The target is a tetratricopeptide repeat protein from Helicobacter heilmannii.

Target sequence: MLLGYMHDTGQGAPENTQKAMRYYQQAANLGNAEAYYNMAMLHKRAKDYDQALQILKKAAKMGYNAAYYGLGKMYYKGQGVAQDYKQAWHYYQQAAKLDYAQAFLN

Starting minibinder: SRQERQAQVLARLDALAAAVAIAGELTPEEKEALRAELKQTIEESDSPYGKAKARDLLEKLERNMAQ

Predicted complex (target, then binder):
């Protein structure tokens, strides 16, 4: 994770971004949820919003809360999707492990 | 873990921000619940960032409610 972070902080040429992506992919294959978020952020910086969305949706299906946070941010800013504060709110609630529907059951 | 709790706090703050952004679409009951949530967040947060952000959101919501 630290090596991926160092590459992610923009320490130079596209080669460092490619190395960060490979490192994050290896960590993601081992089930590291933060790696999915970092991979999506690299795609966002490259304005490859479709790939960022696909990566975040896959990670969210696997139950990683960082992916819900990333999806929320993309809807909040309208990146690759039309800006939608209600959808952002929904994803952010899931990322925070909030369940307002559960409050009605109690 | 501390890292998981911090991530949950940030997501909660961003959820509150998204809700305040659509305050004009919220019912009076939803606005009151959001207001109460923001006040609780201010009181319970251990983070100066979290307190400041929640206070800013509360002010924005209360301006909407006063209109």
């Amino acid at each position: 994770m630290l090596l991926g972070y160092m590459h992610d902080t923009g320490q130079g040429a596209p080669e460092n971004t490619q190395k960060a992506m490979r490192y994050y992919q290896q960590a993601a294959n081992l089930g590291n949820a933060e790696a999915y978020y970092n991979m999506a952020m690299l795609h966002k910086r490259a304005k490859d919003y479709d790939q960022a969305l696909q990566i975040l949706k896959k990670a969210a299906k696997m139950g990683y809360n960082a992916a819900y946070y990333g999806l929320g941010k993309m809807y909040y800013k309208g990146q690759g999707v039309a800006q939608d504060y209600k959808q952002a709110w929904h994803y952010y609630q899931q990322a925070a492990k909030l369940d307002y529907a559960q409050a009605f059951l109690n | 873990s501390r890292q998981e709790r911090q991530a949950q706090v940030l997501a909660r703050l961003d959820a509150l921000a998204a809700a305040v952004a659509i305050a004009g679409e919220l019912t009076p009951e939803e606005k009151e619940a959001l207001r109460a949530e923001l006040k609780q967040t201010i009181e319970e947060s251990d983070s100066p960032y979290g307190k400041a952000k929640a206070r800013d959101l509360l002010e924005k919501l209360e301006r909407n409610m006063a209109q």

Every structure and every effect on binding described here is a computer prediction, not a measurement.

## Leu26→Val

What happens when the binder's Leu26, a loop residue resting on the target's Trp89, becomes valine? The change is expected to hurt, and the mutant has no reliable placement on the target. Valine is also hydrophobic, but may be too short to reach the tryptophan ring.

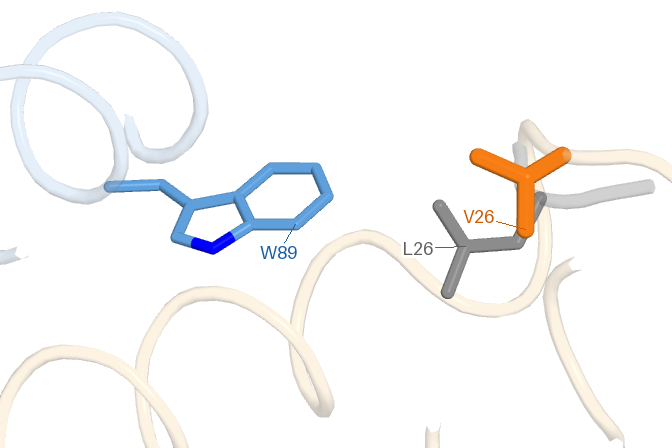
Leu26→Val beside target Trp89, with the mutant laid onto the parent's pose, the old side chain gray, the new one orange and the target blue. Throughout, dashed lines are the polar contacts of just the one model drawn; the text goes by what most predictions agree on, which may be fewer bonds.

## Leu10→Glu

Leu10, in the binder's first helix, only grazes the target's Tyr69, so what does Leu10→Glu do? It is expected to hurt, leaving the binding position uncertain. So light a contact explains little; perhaps the leucine supports the binder's own fold.

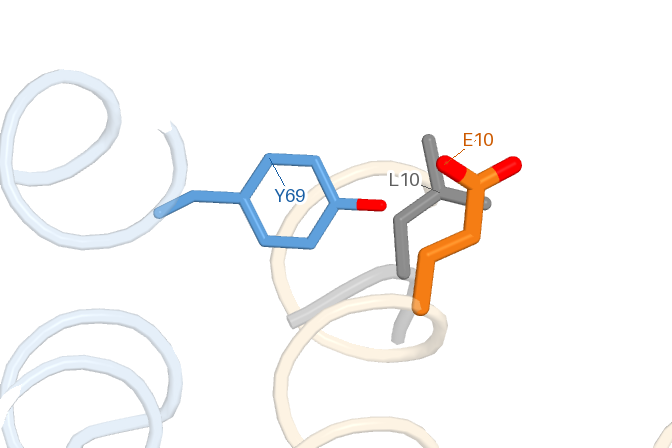
Leu10→Glu with target Tyr69.

## Ala11→Arg

Binder Ala11 sits against the target's Tyr69, Ala95 and Ala96. How does Ala11→Arg fare? It is expected to make little difference, and the parent stays. The binder shifts: Arg11 keeps only Tyr69, while binder Ala17 meets target Tyr76. The gain may offset the losses.

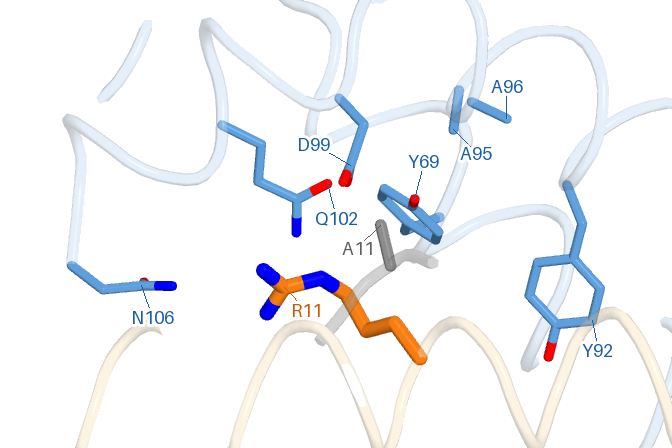
Ala11→Arg with target residues including Tyr69, Ala95, Ala96 and Asp99.

## Ile22→Lys

What of Ile22→Lys, where the binder's first helix lies against the target's Tyr85, Lys86 and Trp89? This is expected to hurt badly, and no convincing complex emerges. A positive charge probably suits neither the aromatic surface nor the neighboring Lys86.

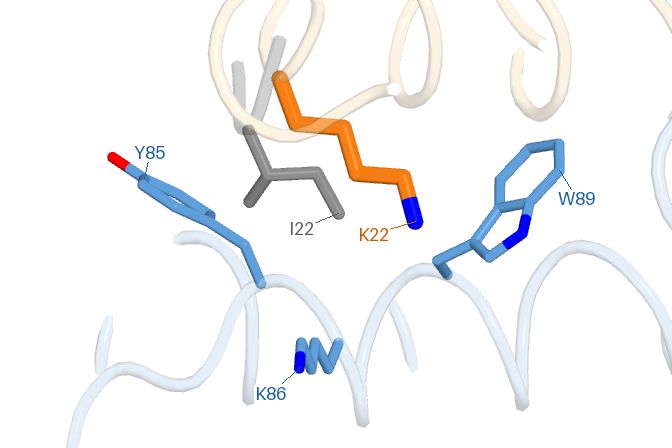
Ile22→Lys with target Tyr85, Lys86 and Trp89.

## Gln8→Asn, Ala18→Leu, Leu26→Val

Binder Gln8 brushes target Asn65, Ala95, Ala96 and Lys97; Ala18 nestles against Tyr76, Trp89 and Tyr92; Leu26 meets Trp89. What follows from Gln8→Asn, Ala18→Leu and Leu26→Val together? They are expected to hurt, and the fit becomes uncertain. Val26 does that alone, so little can be concluded about the other two.

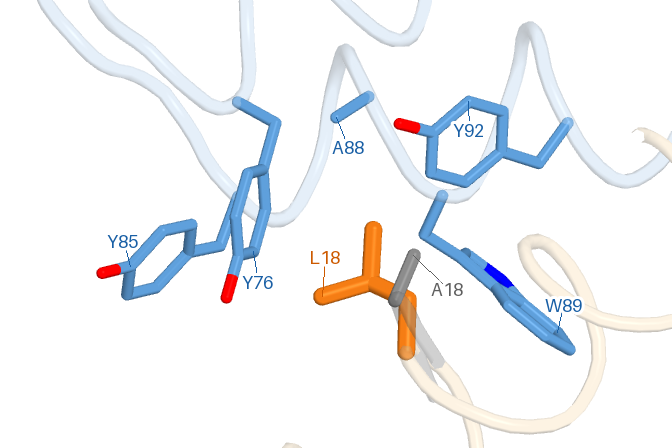
Ala18→Leu with target Tyr76, Trp89, Tyr92 and neighbors.

## Asp14→Val

Binder Asp14 hydrogen-bonds to the target's Tyr69 and lies against both it and Tyr92. What is the effect of Asp14→Val? It is expected to hurt severely, with no dependable binding arrangement. Valine's side chain cannot accept a hydrogen bond, which likely costs the binder an anchor.

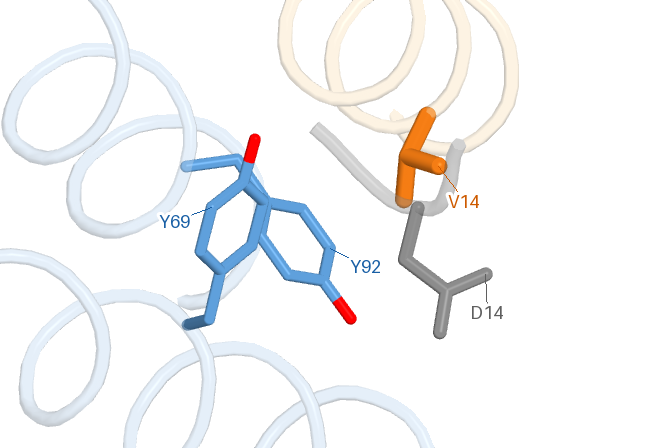
Asp14→Val with target Tyr69 and Tyr92.

## Ala15→Glu

How does Ala15→Glu affect a binder position touching the target's Tyr92 and Gln93? The mutant is expected to hurt binding and cannot be placed with confidence. A long, charged side chain may crowd a spot where a methyl group lets the helix lie close.

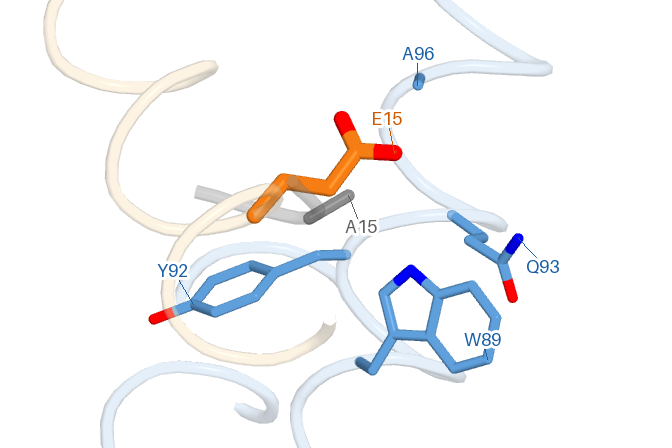
Ala15→Glu with target Trp89, Tyr92, Gln93 and Ala96.

## Ile22→Asn

What does the uncharged Ile22→Asn do at the binder's contact with target Tyr85, Lys86 and Trp89? It is expected to hurt greatly, again without a clear pose. Since neutral asparagine fares like lysine, the loss of hydrophobic packing is the likely common cause.

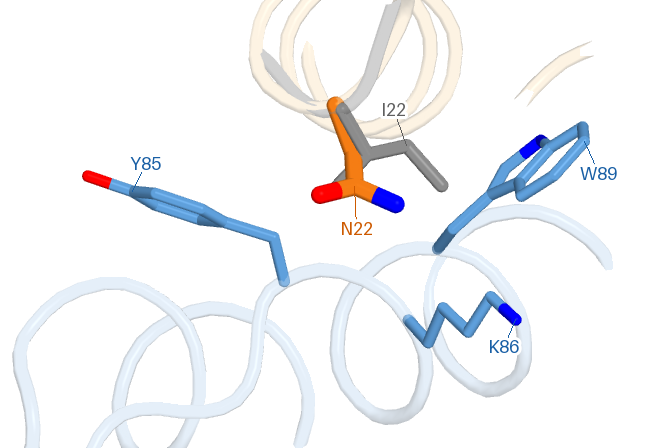
Ile22→Asn, laid onto the parent's pose, with target Tyr85, Lys86 and Trp89.

## Leu10→Phe, Ala11→Ser, Ile22→His

Binder Leu10 skims target Tyr69, Ala11 meets Tyr69, Ala95 and Ala96, and Ile22 covers Tyr85, Lys86 and Trp89. What comes of combining Leu10→Phe, Ala11→Ser and Ile22→His? The set is expected to hurt, and its placement is unresolved. Losing Ile22 is a plausible cause, though no change is isolated.

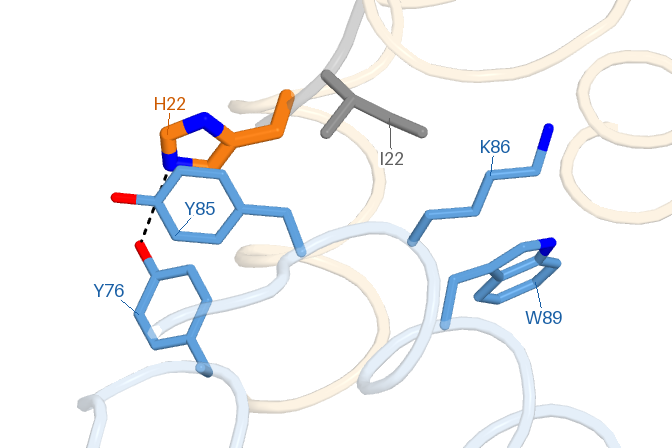
Ile22→His with target Tyr76, Tyr85, Lys86 and Trp89.

## Ala21→Lys, Gly50→Ala, Arg63→Lys

Binder Ala21 touches the target's Tyr85, while Gly50 and Arg63, in the third helix, have no lasting target contact. How do Ala21→Lys, Gly50→Ala and Arg63→Lys fare together? They are expected to help greatly, and this mutant becomes the parent.

The binder repositions, with Lys21 lying against both Tyr76 and Tyr85. Lysine's long chain and charged tip can suit aromatic rings, and alanine favors a helix more than glycine does. Either could contribute, but the credit belongs to the three as a set.

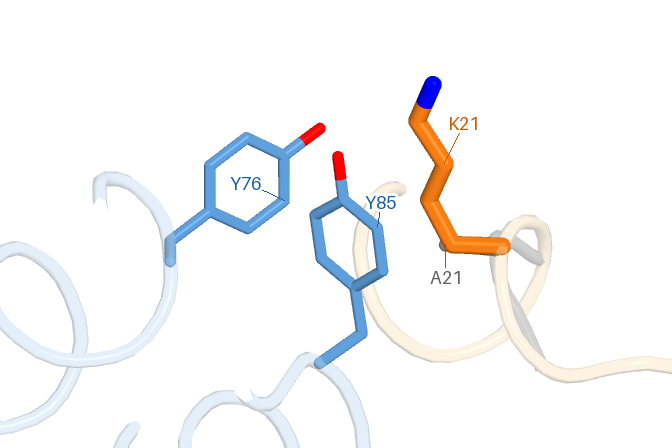
Ala21→Lys with target Tyr76 and Tyr85, the old binder laid onto the new pose.

## Ala15→Ser, Ala18→Gly, Glu25→Met

In this parent, Ala15 meets target Tyr92, Ala18 meets Tyr76, Trp89 and Tyr92, and Glu25 forms a salt bridge with Lys86. What do Ala15→Ser, Ala18→Gly and Glu25→Met do? They are expected to hurt heavily, leaving no trustworthy pose. Weaker nonpolar packing, a looser helix and the missing charge pair could each play a part.

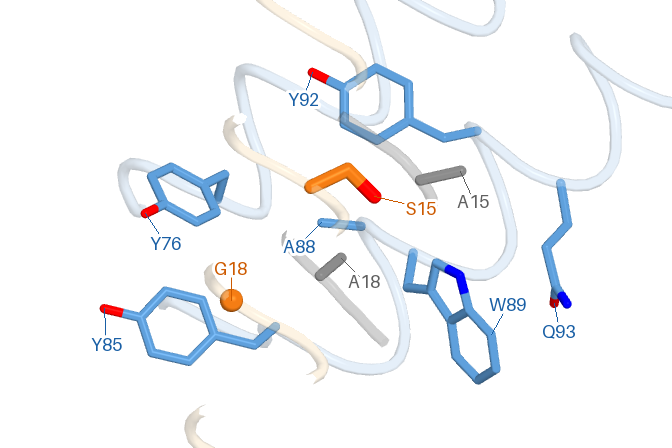
Ala18→Gly and Ala15→Ser with target Tyr76, Trp89, Tyr92, Gln93 and neighbors.

## Asn64→Val

Binder Asn64, in the third helix, makes no regular contact with the target. What does Asn64→Val bring? It is expected to help, and is carried forward. Val64 has no regular target contact either, so the interface does not explain the gain.

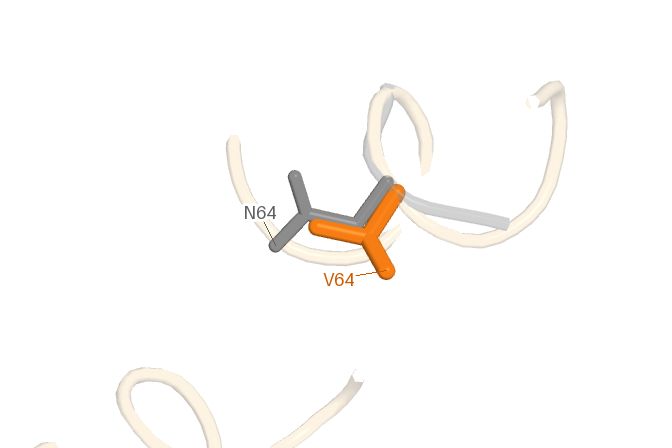
Asn64→Val, with the old binder laid onto the new pose and no target residue near enough to draw.

## Ala7→Glu

What happens with Ala7→Glu, early in the binder's first helix, where alanine has no stable target contact? The change is expected to hurt. The binder moves, and Glu7 only brushes the target's Tyr37 and Ala66. The carboxylate may be approaching a surface that offers it no good partner.

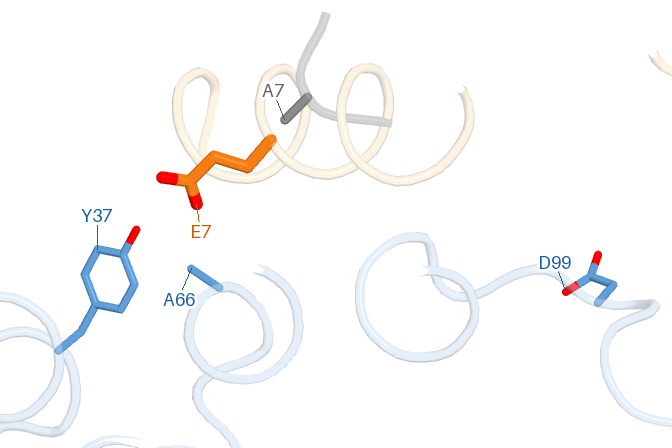
Ala7→Glu with target Tyr37, Ala66 and Asp99.

## Ala18→Ile, Lys21→Gln, Ala50→Gly

Binder Ala18 now sits among target Tyr76, Ala88, Trp89 and Tyr92, Lys21 lies on Tyr76 and Tyr85, and Ala50 has no steady partner on the target. How do Ala18→Ile, Lys21→Gln and Ala50→Gly turn out? The combination is expected to hurt a great deal.

Ile18 keeps the same neighbors, but the binder shifts. Gln21 hardly reaches Tyr85, and Ile22 loses it. At the helix's other end, binder Glu4 gains target Tyr64 and a hydrogen bond to the Asn65 backbone, and Ala7 gains Ala66. The bulkier Ile18 may tilt the helix, but undoing two of the earlier changes could matter as much.

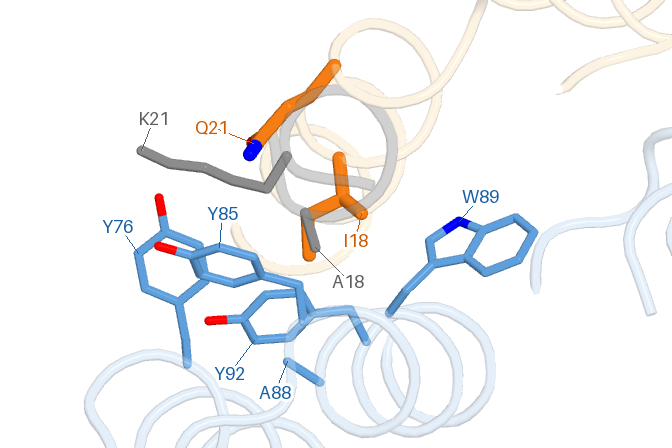
Ala18→Ile and Lys21→Gln with target Tyr76, Tyr85, Ala88, Trp89 and Tyr92.

## Leu26→Gln

What about Leu26→Gln, at the binder loop's contact with target Trp89? It is expected to hurt. Gln26 makes only glancing contact with the ring, and binder Ala11 loses target Ala95. Taken with the valine mutant, this suggests that the position needs both reach and hydrophobicity.

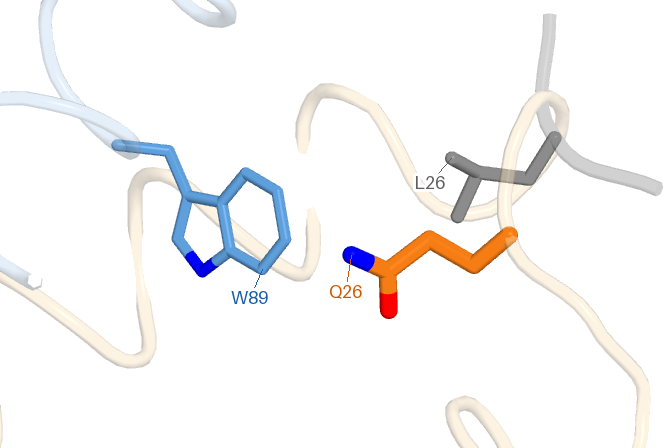
Leu26→Gln with target Trp89.

## Ala7→Glu, Asp14→Glu, Ile22→Val

Binder Ala7 has no steady target contact, Asp14 bonds to target Tyr69 and touches Tyr92, and Ile22 meets Tyr85, Lys86 and Trp89. What results from Ala7→Glu, Asp14→Glu and Ile22→Val? These are expected to hurt sharply, and no credible pose remains. Glu7 alone costs less, so lengthening the acid or shortening the hydrophobe probably adds harm, even though both keep their chemistry.

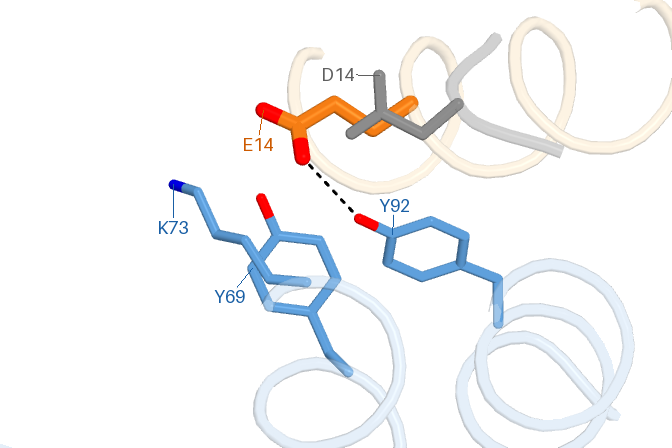
Asp14→Glu with target Tyr69, Lys73 and Tyr92.

## Ile22→Asp

How does Ile22→Asp fare, putting an acid where the binder meets target Tyr85, Lys86 and Trp89? It is expected to hurt considerably. The binder shifts, and Asp22 leaves Trp89 and merely grazes the other two. The nearby positive charge apparently cannot make up for lost hydrophobic contact.

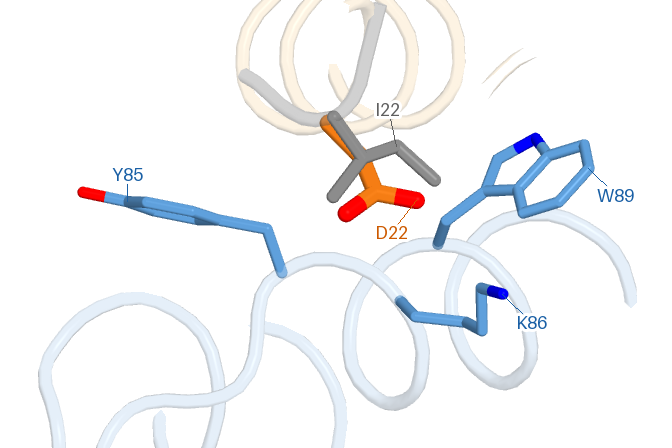
Ile22→Asp with target Tyr85, Lys86 and Trp89.

## Ala7→Leu

What does Ala7→Leu do at a binder position still without a steady target contact? This change is expected to help, and the mutant becomes the parent. Leu7 settles against the target's Asn65, Ala66 and Tyr69. It probably extends the interface by covering a surface that alanine cannot reach and glutamate suits poorly.

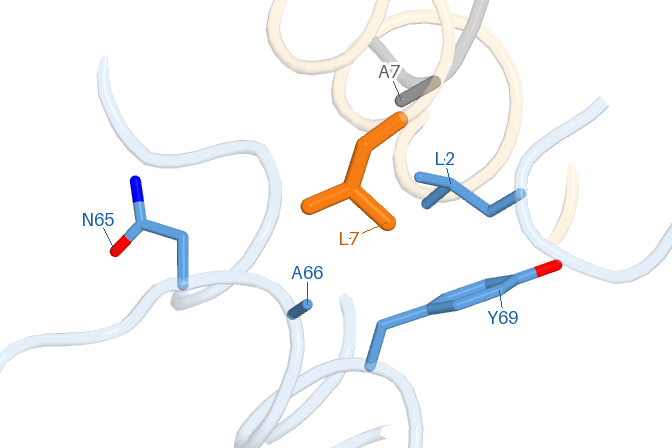
Ala7→Leu with target Leu2, Asn65, Ala66 and Tyr69, the old binder laid onto the new pose.

## Leu13→Ile

Binder Leu13 lies in the first helix without consistently touching the target. What is the effect of Leu13→Ile? It is expected to neither help nor hurt appreciably, so the parent is kept. Ile13 also stays off the target, and new contacts from binder Leu10 to Tyr69 and Ala18 to Ala88 bring no clear benefit.

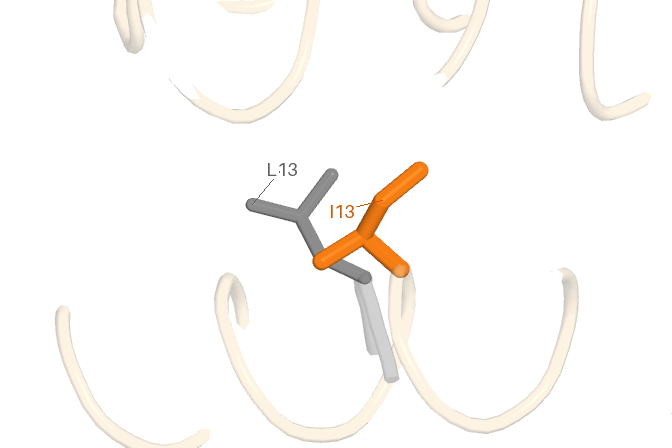
Leu13→Ile, with no target residue close enough to draw.

## What this target wants

The best design carries Ala7→Leu, Ala21→Lys, Gly50→Ala, Arg63→Lys and Asn64→Val. It is predicted to bind far better than the starting design, with a confidently modelled interface.

Final sequence: SRQERQLQVLARLDALAAAVKIAGELTPEEKEALRAELKQTIEESDSPYAKAKARDLLEKLEKVMAQ

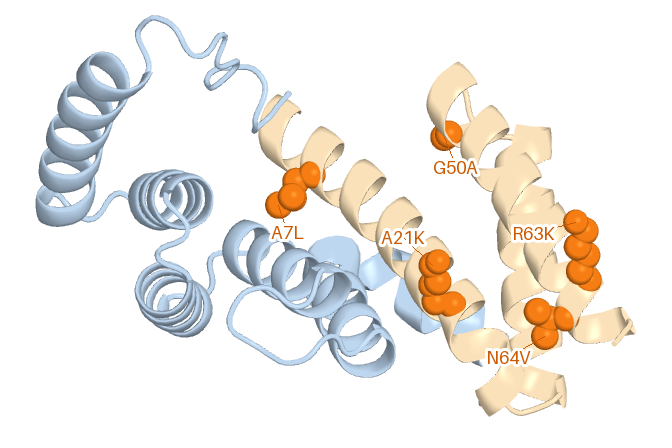
The final complex, with the target pale blue, the binder pale orange and side chains that differ from the start as orange spheres.

The predictions favor a binder whose first helix and following loop lie along the target's aromatic residues Tyr69, Tyr76, Tyr85, Trp89 and Tyr92. Sizeable hydrophobic side chains suit both ends: binder Leu7 against Asn65, Ala66 and Tyr69, Ile22 against Tyr85, Lys86 and Trp89, and Leu26 against Trp89.

Between them, the predictions favor Asp14 for its hydrogen bond to target Tyr69, and alanine at binder positions 15 and 18, although 18 is only changed in combinations. Position 11 accepts alanine or arginine. Binder Lys21, across target Tyr76 and Tyr85, belongs to the most helpful set of changes, and Val64 helps without a steady target contact. Binder Ala19 on target Trp89 and the final salt bridge from Arg12 to target Asp99 are untested.

The predictions argue against polar or charged residues at binder position 22, valine or glutamine at 26, valine at 14, and glutamate at 7, 10 or 15.